# Editing a nanobody against a Salmonella membrane protein

The target is a membrane protein from Salmonella enterica I, possibly just one domain of it. The site is mostly helical, with adjoining loops, and mixes hydrophobic and charged side chains. The binder is a 121-residue nanobody (VHH).

Target sequence: MRLIFQVMTFLNFGVSGNQRDKLRAGIYLLGVEDATEKKLWCGYDLFKTLTLNEIVYVSLKNKTNEELNSRAAELIINKLIEYPCNI

Starting binder: EVQLVESGGGTVQPGGSLRLSCEVSGTSVSSAAVGWDRQAPGKQRELVATIYINGLLEYADSVKGRFAISRDKDKNTVYLEMNNLKPEDTAVYYCDVERFDGPGFYYERSWGQGTQVTVSS

Predicted complex (target, then binder):
Amino acid sequence: MRLIFQVMTFLNFGVSGNQRDKLRAGIYLLGVEDATEKKLWCGYDLFKTLTLNEIVYVSLKNKTNEELNSRAAELIINKLIEYPCNI
Amino acid sequence: EVQLVESGGGTVQPGGSLRLSCEVSGTSVSSAAVGWDRQAPGKQRELVATIYINGLLEYADSVKGRFAISRDKDKNTVYLEMNNLKPEDTAVYYCDVERFDGPGFYYERSWGQGTQVTVSS
Repeated sequence: MRLIFQVMTFLNFGVSGNQRDKLRAGIYLLGVEDATEKKLWCGYDLFKTLTLNEIVYVSLKNKTNEELNSRAAELIINKLIEYPCNI
Repeated sequence: EVQLVESGGGTVQPGGSLRLSCEVSGTSVSSAAVGWDRQAPGKQRELVATIYINGLLEYADSVKGRFAISRDKDKNTVYLEMNNLKPEDTAVYYCDVERFDGPGFYYERSWGQGTQVTVSS
């Protein structure tokens, strides 16, 4: 069975009292950022890691039930591309 | 425990101005991402404005140039100055505070009871 990493799961891992779940969310986010930075968006030179985490989590807080069931990486990328590569 | 008390809502005519206030206790407004959301009847709750920990500001496209968010560290208060108000700005406005620990691993969201803003002629 193949499972997608849903937005709801990503958010729940971030607030988990379990450090392993927090690490999973952090590694997932870093993977999406690293795979796409300098290709789809640019921000590593402008933002520290904590600020990027803030930007992503704030963007996801008001999602609909349909969006909460979608791929976390898709919605994360949709936010990150708001910071274009135009330096 | 984080507590948020919004005030400053009311009824104004189109083109009018309001200033919302959010008094925060239990955390510092300079140690968290702070901001305002709104929800109109039958609509999805939407982000209006955010100040991130590093001071970066973000606004919804629909309010850019009309609204200004700020924070006062000494009073531990977040403000939203709303100018040139339109009927489309009618909503309940919520202050929120989002705390992080390390690289996004601790995420806690708190928000207040909301304050009503009504723009009508």

Residues are numbered sequentially along each chain, not by an antibody scheme, and every edit is to the binder. All structures and binding effects are model predictions, and experiments might show otherwise.

## 1. Y52F

Binder Y52, in CDR2, rests against target E54, I55 and V58. Once Y52F is introduced, the predicted interaction weakens, so the starting design remains the best design so far. The variant has no reliable pose. Only a hydroxyl is removed, suggesting that it matters, although the contacts do not show how.

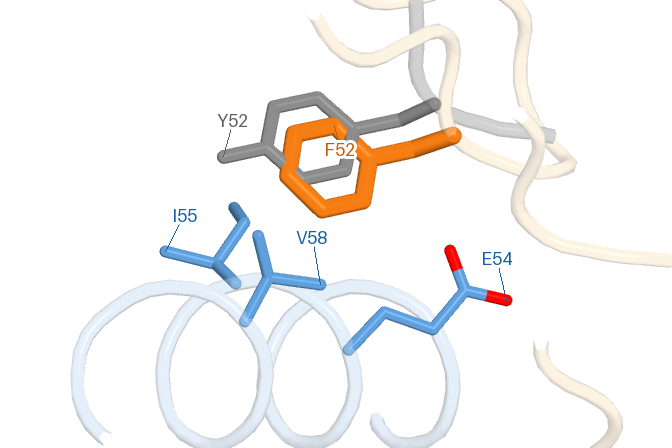
Y52F beside target E54, I55 and V58, with the old side chain gray, the new one orange and target residues blue. Throughout, dashed lines are the polar contacts of just the one model drawn; the text follows the consensus of the predictions, so the two can differ.

## 2. Y106R

In CDR3, Y106 lies against target K22. Y106R hurts predicted binding and is dropped. The complex cannot be modeled with confidence; a positive charge next to the lysine may contribute.

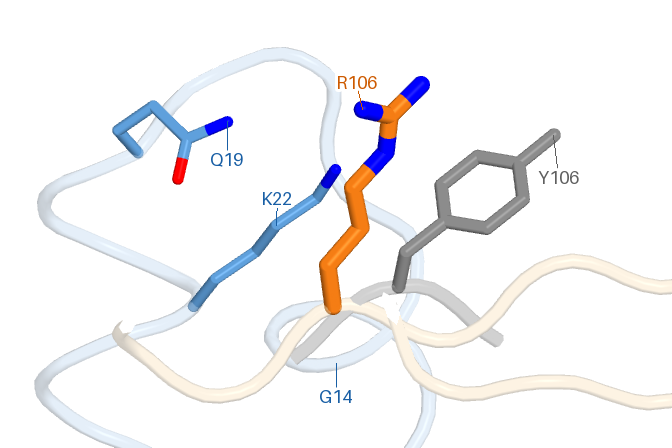
Y106R with target G14, Q19 and K22.

## 3. E108S

CDR3 residue E108 has no consistent contact with the target. What E108S produces is tighter predicted binding, and the edit is carried forward. The serine only grazes target V15, while packing against target K61 shifts from binder E98 to D96. These small changes do not clearly explain the gain.

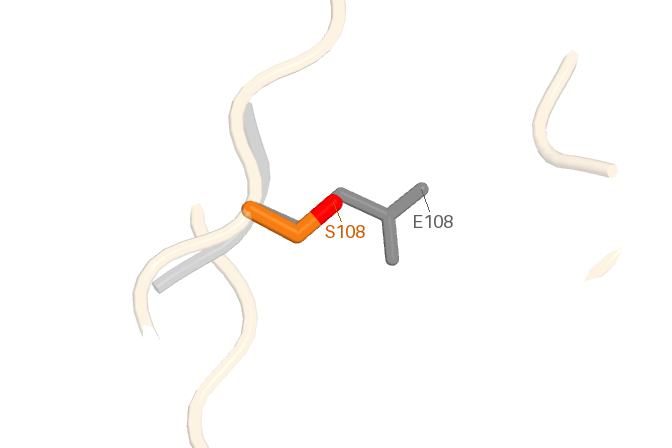
E108S, with no target residue near enough to draw.

## 4. D96W

D96, at the base of CDR3, packs against target K61 and forms a salt bridge with it. When D96W is modeled, the complex is strongly destabilized, and the aspartate stays. No dependable pose emerges, probably because a bulky, neutral indole cannot replace the charge pair.

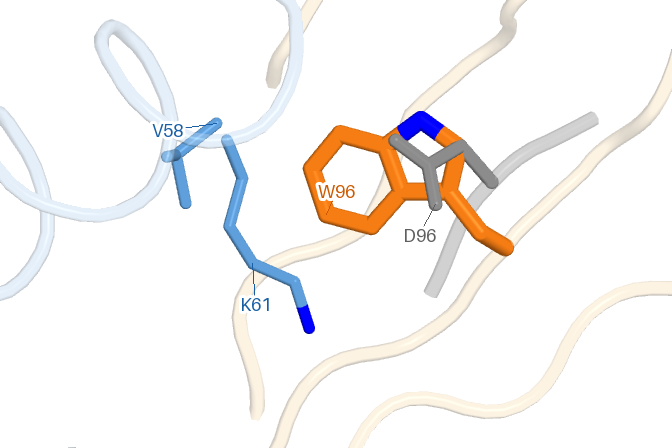
D96W with target V58 and K61.

## 5. Y106F

Y106 now only brushes target G14 and K22. With Y106F, predicted affinity decreases relative to the best design so far, and the edit is discarded. The pose is uncertain, and such faint contacts do not explain why losing the hydroxyl matters.

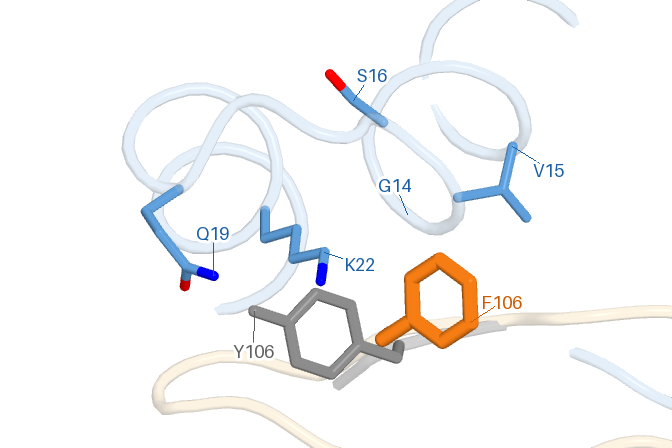
Y106F with target G14, V15, S16, Q19 and K22.

## 6. F100Y/R109L

Both positions are in CDR3. F100 sits against target L50, N53, E54 and Y57. R109 hydrogen-bonds to target N62 and the backbone of K61, lying against that lysine despite their like charges. Once F100Y/R109L is introduced, the modeled interaction weakens sharply, and neither edit is kept. No convincing pose remains. The added hydroxyl may fit poorly, or the arginine's hydrogen bonds may be missed; the effects cannot be separated.

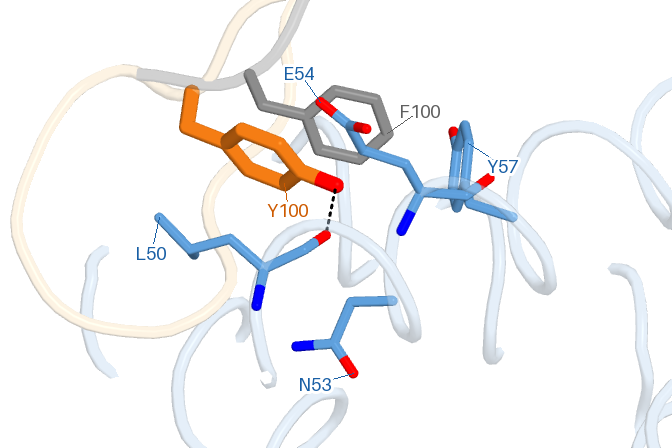
F100Y with target L50, N53, E54 and Y57.

## 7. D101Q

D101, in CDR3, makes no lasting target contact. Evaluated in the model, D101Q hurts binding and is set aside. The variant cannot be placed reliably, and the contacts offer no reason. An effect on loop shape is possible.

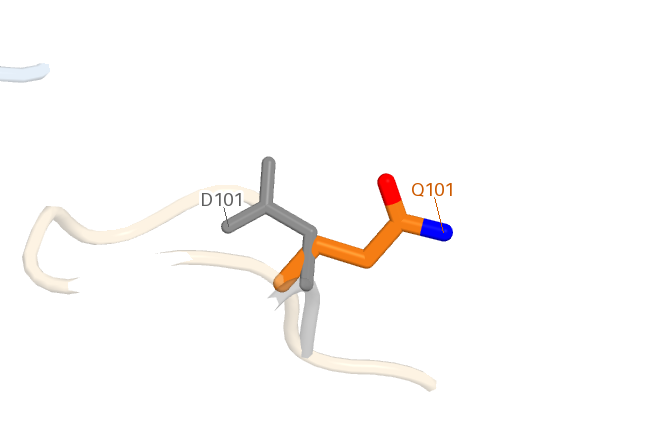
D101Q, with no target residue within drawing range.

## 8. Y52H/F105Q

Y52 covers target E54, I55 and V58, while F105 in CDR3 lies on target G26. Y52H/F105Q produces much weaker predicted binding and is rejected. The pose is unresolved. Both edits replace large aromatic side chains with more polar ones, plausibly costing packing, but this step cannot apportion the loss.

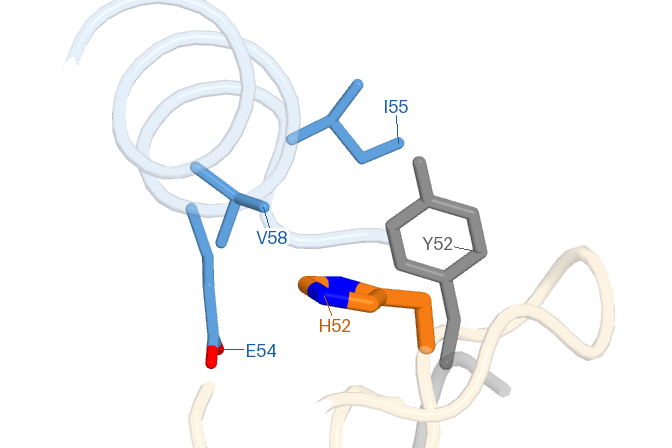
Y52H with target E54, I55 and V58.

## 9. Y107R

Y107, in CDR3, shares a backbone-to-backbone hydrogen bond with target G14. When Y107R is modeled, the complex is greatly destabilized, so the tyrosine is retained. There is no trustworthy pose. Arginine could make the same backbone bond, which suggests that the side chain itself matters here.

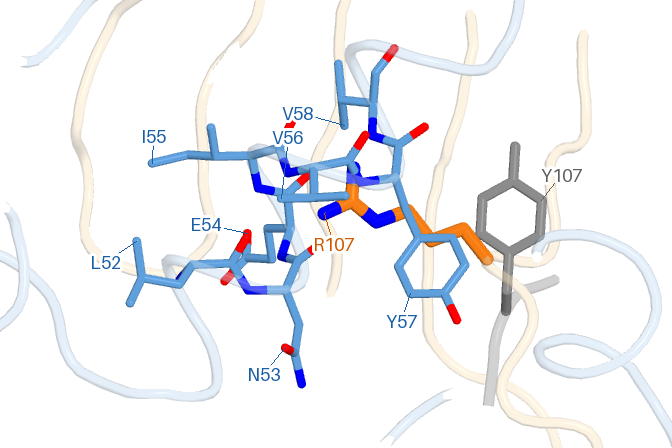
Y107R laid onto the earlier design's pose, with target L52, N53, E54, I55, V56, Y57 and V58.

## 10. Y107F

The same Y107, bonded through its backbone to target G14, becomes phenylalanine. For Y107F, computed affinity falls far below that of the best design so far, and the edit is dropped. Again the pose is uncertain. A ring alone appears insufficient, pointing to a role for the hydroxyl.

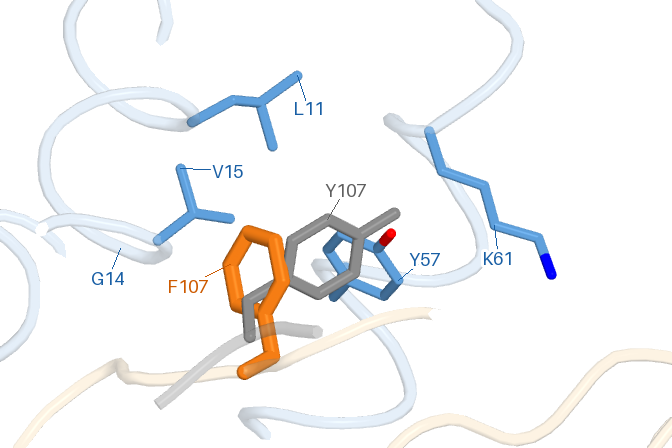
Y107F with target L11, G14, V15, Y57 and K61.

## 11. Y106D

Y106 lightly touches target G14 and K22. Once Y106D is introduced, the predicted interaction weakens, and the edit is not kept. No firm pose is found. Since both acidic and basic replacements fare worse, charge pairing with K22 seems not to govern this position.

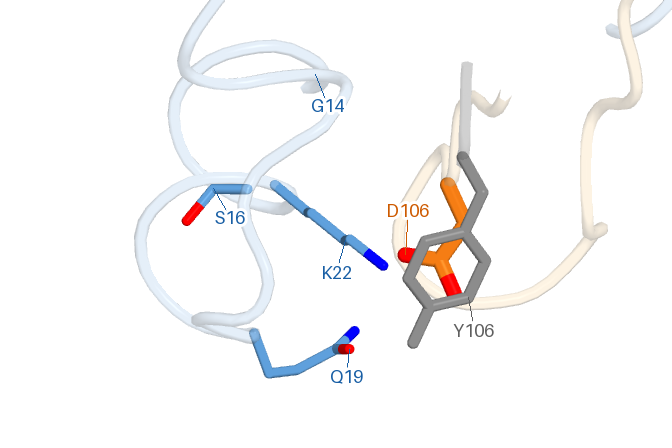
Y106D with target G14, S16, Q19 and K22.

## 12. Y52H

Y52, packed against target E54, I55 and V58, is now edited alone. Y52H severely hurts predicted binding and is discarded. The pose is unreliable. This edit could by itself account for step 8, leaving the effect of F105Q unknown. Taken with Y52F, it suggests that both ring and hydroxyl count.

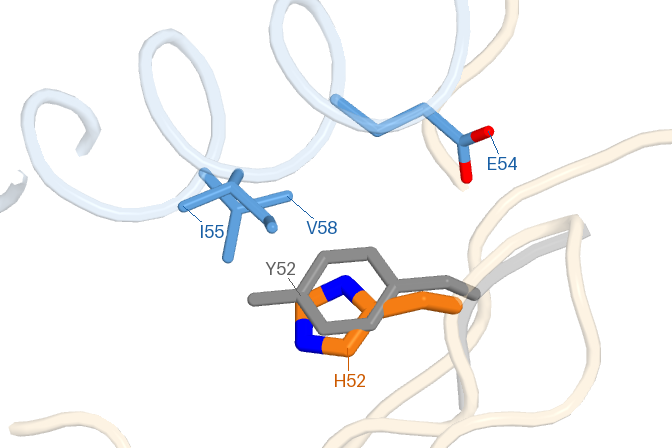
Y52H laid onto the earlier design's pose, with target E54, I55 and V58.

## 13. E98A/G104T

In CDR3, E98 rests on target V58 and forms a salt bridge with K61, while G104 has no regular contact. What E98A/G104T produces is tighter modeled binding, and both edits join E108S in the best design so far.

A98 gives up the salt bridge and packs against target Y57; T104 skims target K22 and N53. Binder A33 now meets target E54, and binder F105 reaches target F10. Meanwhile, binder E58 loses a hydrogen bond to target Y83 and nears the like-charged E82, and binder D96 keeps its salt bridge to K61 but no longer packs there. Improved packing may outweigh these losses, though neither edit can be credited alone.

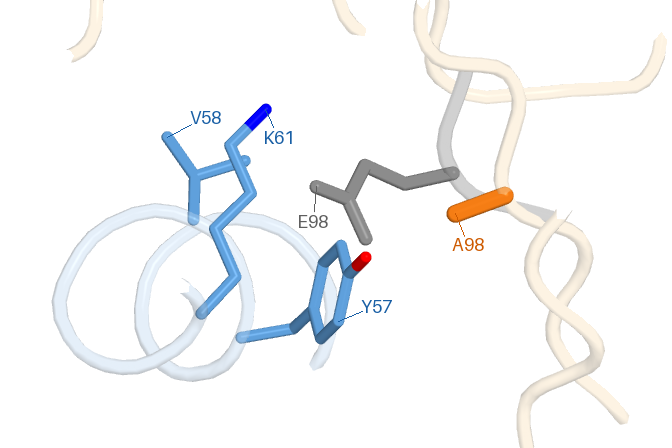
E98A with target Y57, V58 and K61.

## 14. T50D/E58D

In CDR2, T50 just reaches target V58, and E58 forms a salt bridge with target K79 near E82. When T50D/E58D is modeled, the complex is heavily destabilized, and both edits are dropped. No credible pose results. D50 may bury a charge beside the valine, or D58 may be too short to reach K79.

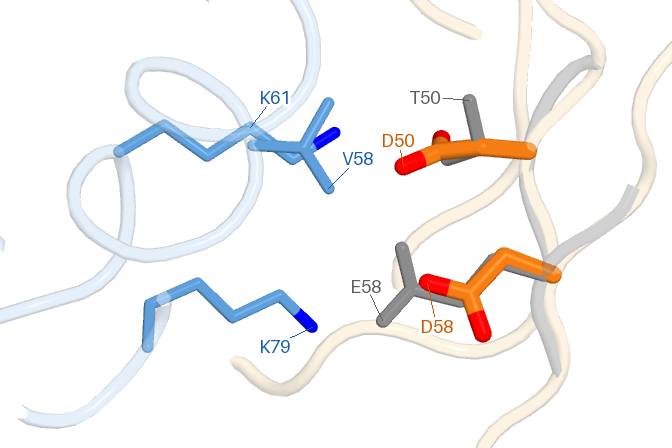
T50D/E58D laid onto the earlier design's pose, with target V58, K61 and K79.

## 15. D96W

With E98 gone, D96 still forms its salt bridge to target K61. For D96W in this background, predicted affinity decreases steeply relative to the best design so far, so D96 stays. The pose is again indeterminate. As in step 4, lost charge, added bulk or both are likely responsible.

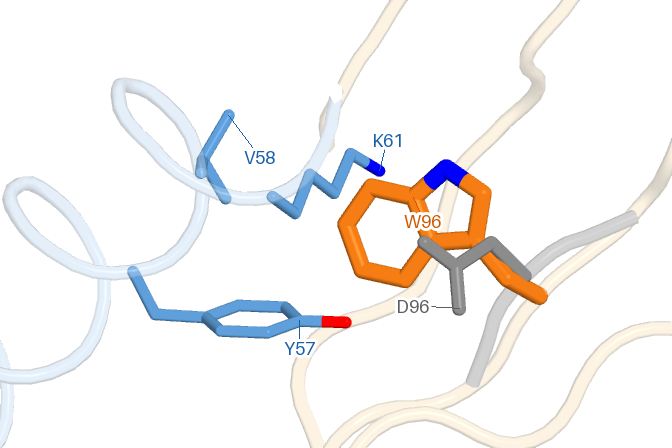
D96W laid onto the earlier design's pose, with target Y57, V58 and K61.

## 16. I53N

Binder I53, in CDR2, packs against target L50 and E54, and its backbone hydrogen-bonds to E54. Once I53N is introduced, the predicted interaction strengthens, and the edit is carried forward.

The asparagine keeps those contacts and adds side-chain hydrogen bonds to target T51 and E54. Nearby, binder A33 gains a backbone hydrogen bond to E54, and binder N54 settles against T51. Binder F105 gains contact with target V56 but leaves G14, while framework Q44 and R45 lose contacts with target E67 and N62, respectively. The amide probably helps by satisfying polar groups that isoleucine could only cover.

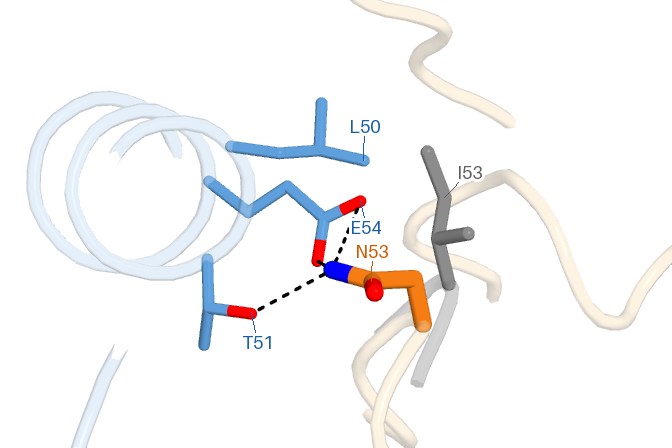
I53N with target L50, T51 and E54.

## 17. Y107W

Y107 now packs against target G14, V15 and Y57, keeps its backbone bond to G14, and hydrogen-bonds through its side chain to the backbone of target L11. In the model, Y107W hurts binding, and it is not adopted.

The tryptophan preserves the packing and the G14 bond, but lies against L11 without hydrogen-bonding to it. Binder R45 regains target N62, and binder A33 loses its bond to target E54. Arginine, phenylalanine and tryptophan all lack the phenolic hydroxyl, making the L11 bond a plausible reason to favor tyrosine.

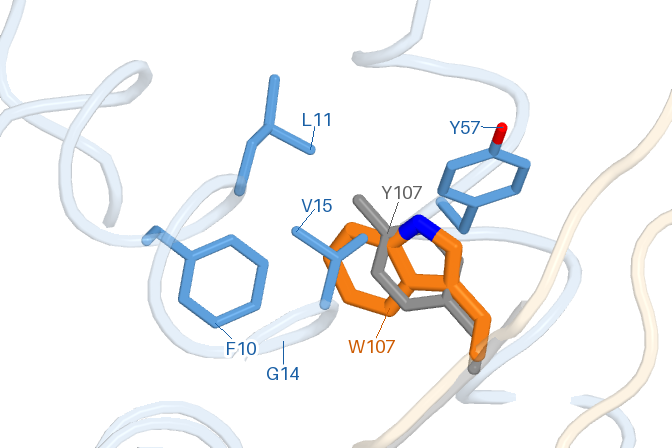
Y107W with target F10, L11, G14, V15 and Y57.

## 18. Y106G

Y106 rests against target K22. Y106G produces tighter predicted binding and becomes part of the best design so far.

The glycine makes only slight contact with target G14 and K22, but its neighbors engage more closely. T104 packs against target K22 and L23, and F105 forms a backbone-to-backbone hydrogen bond with K22. Glycine may let the loop settle in a way that arginine, phenylalanine and aspartate would not, although those were tested in earlier backgrounds.

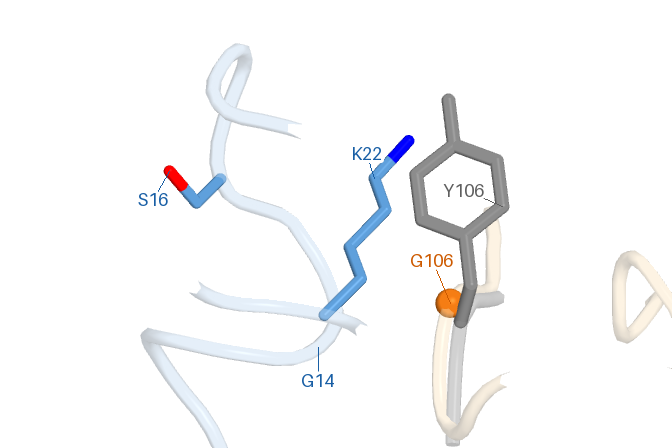
Y106G with target G14, S16 and K22.

## 19. N53I/L56I

In CDR2, binder N53 packs against target L50 and E54 and hydrogen-bonds to T51 and E54, while L56 lies on target F47. When N53I/L56I is modeled, the complex is destabilized, and the pair is dropped.

I56 still meets F47. I53 retains the packing and the backbone bond to E54, but the side-chain hydrogen bonds vanish, as do the contacts of binder A33's backbone with E54 and binder N54 with T51. This mirrors step 16, so the reversion probably contributes; L56I is not tested alone.

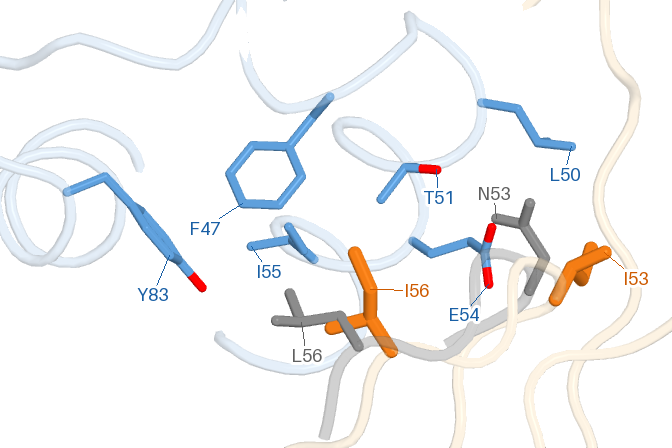
N53I/L56I with target F47, L50, T51, E54, I55 and Y83.

## The best design overall

The design from step 18 carries I53N/E98A/G104T/Y106G/E108S. It is predicted to bind far better than the starting design, with a confidently modeled interface.

Final binder: EVQLVESGGGTVQPGGSLRLSCEVSGTSVSSAAVGWDRQAPGKQRELVATIYNNGLLEYADSVKGRFAISRDKDKNTVYLEMNNLKPEDTAVYYCDVARFDGPTFGYSRSWGQGTQVTVSS

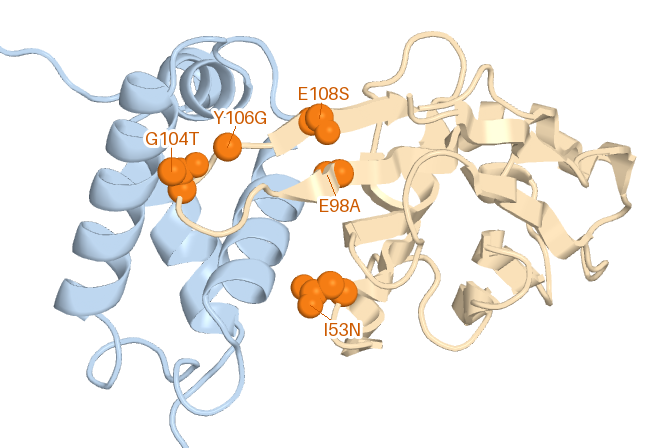
The final complex, with the target pale blue, the binder pale orange and side chains that differ from the start as orange spheres.

## What the target wants from a binder

The predictions favor aromatic packing on the target's helices, supported by well-placed hydrogen bonds. Tyrosine is preferred at binder 52, over target E54, I55 and V58, and at binder 107, where it reaches the backbone of target L11. Binder F100 and F105 both pack around target N53 and Y57, though neither was edited alone. At binder 53, asparagine suits target T51 and E54 better than isoleucine does.

Acidic binder residues meet the target's lysines: D96 and framework D37 pair with K61, and E58 with K79. The further salt bridge from binder E98 appears dispensable, at least when A98 comes with T104. Small residues are favored beside the CDR3 aromatics, with glycine at 106 and serine at 108.

The predictions argue against replacing Y52 or Y107, even with other aromatics, and against tryptophan at 96, glutamine at 101, and arginine, phenylalanine or aspartate at 106. F100Y/R109L and T50D/E58D are also disfavored, though only as pairs.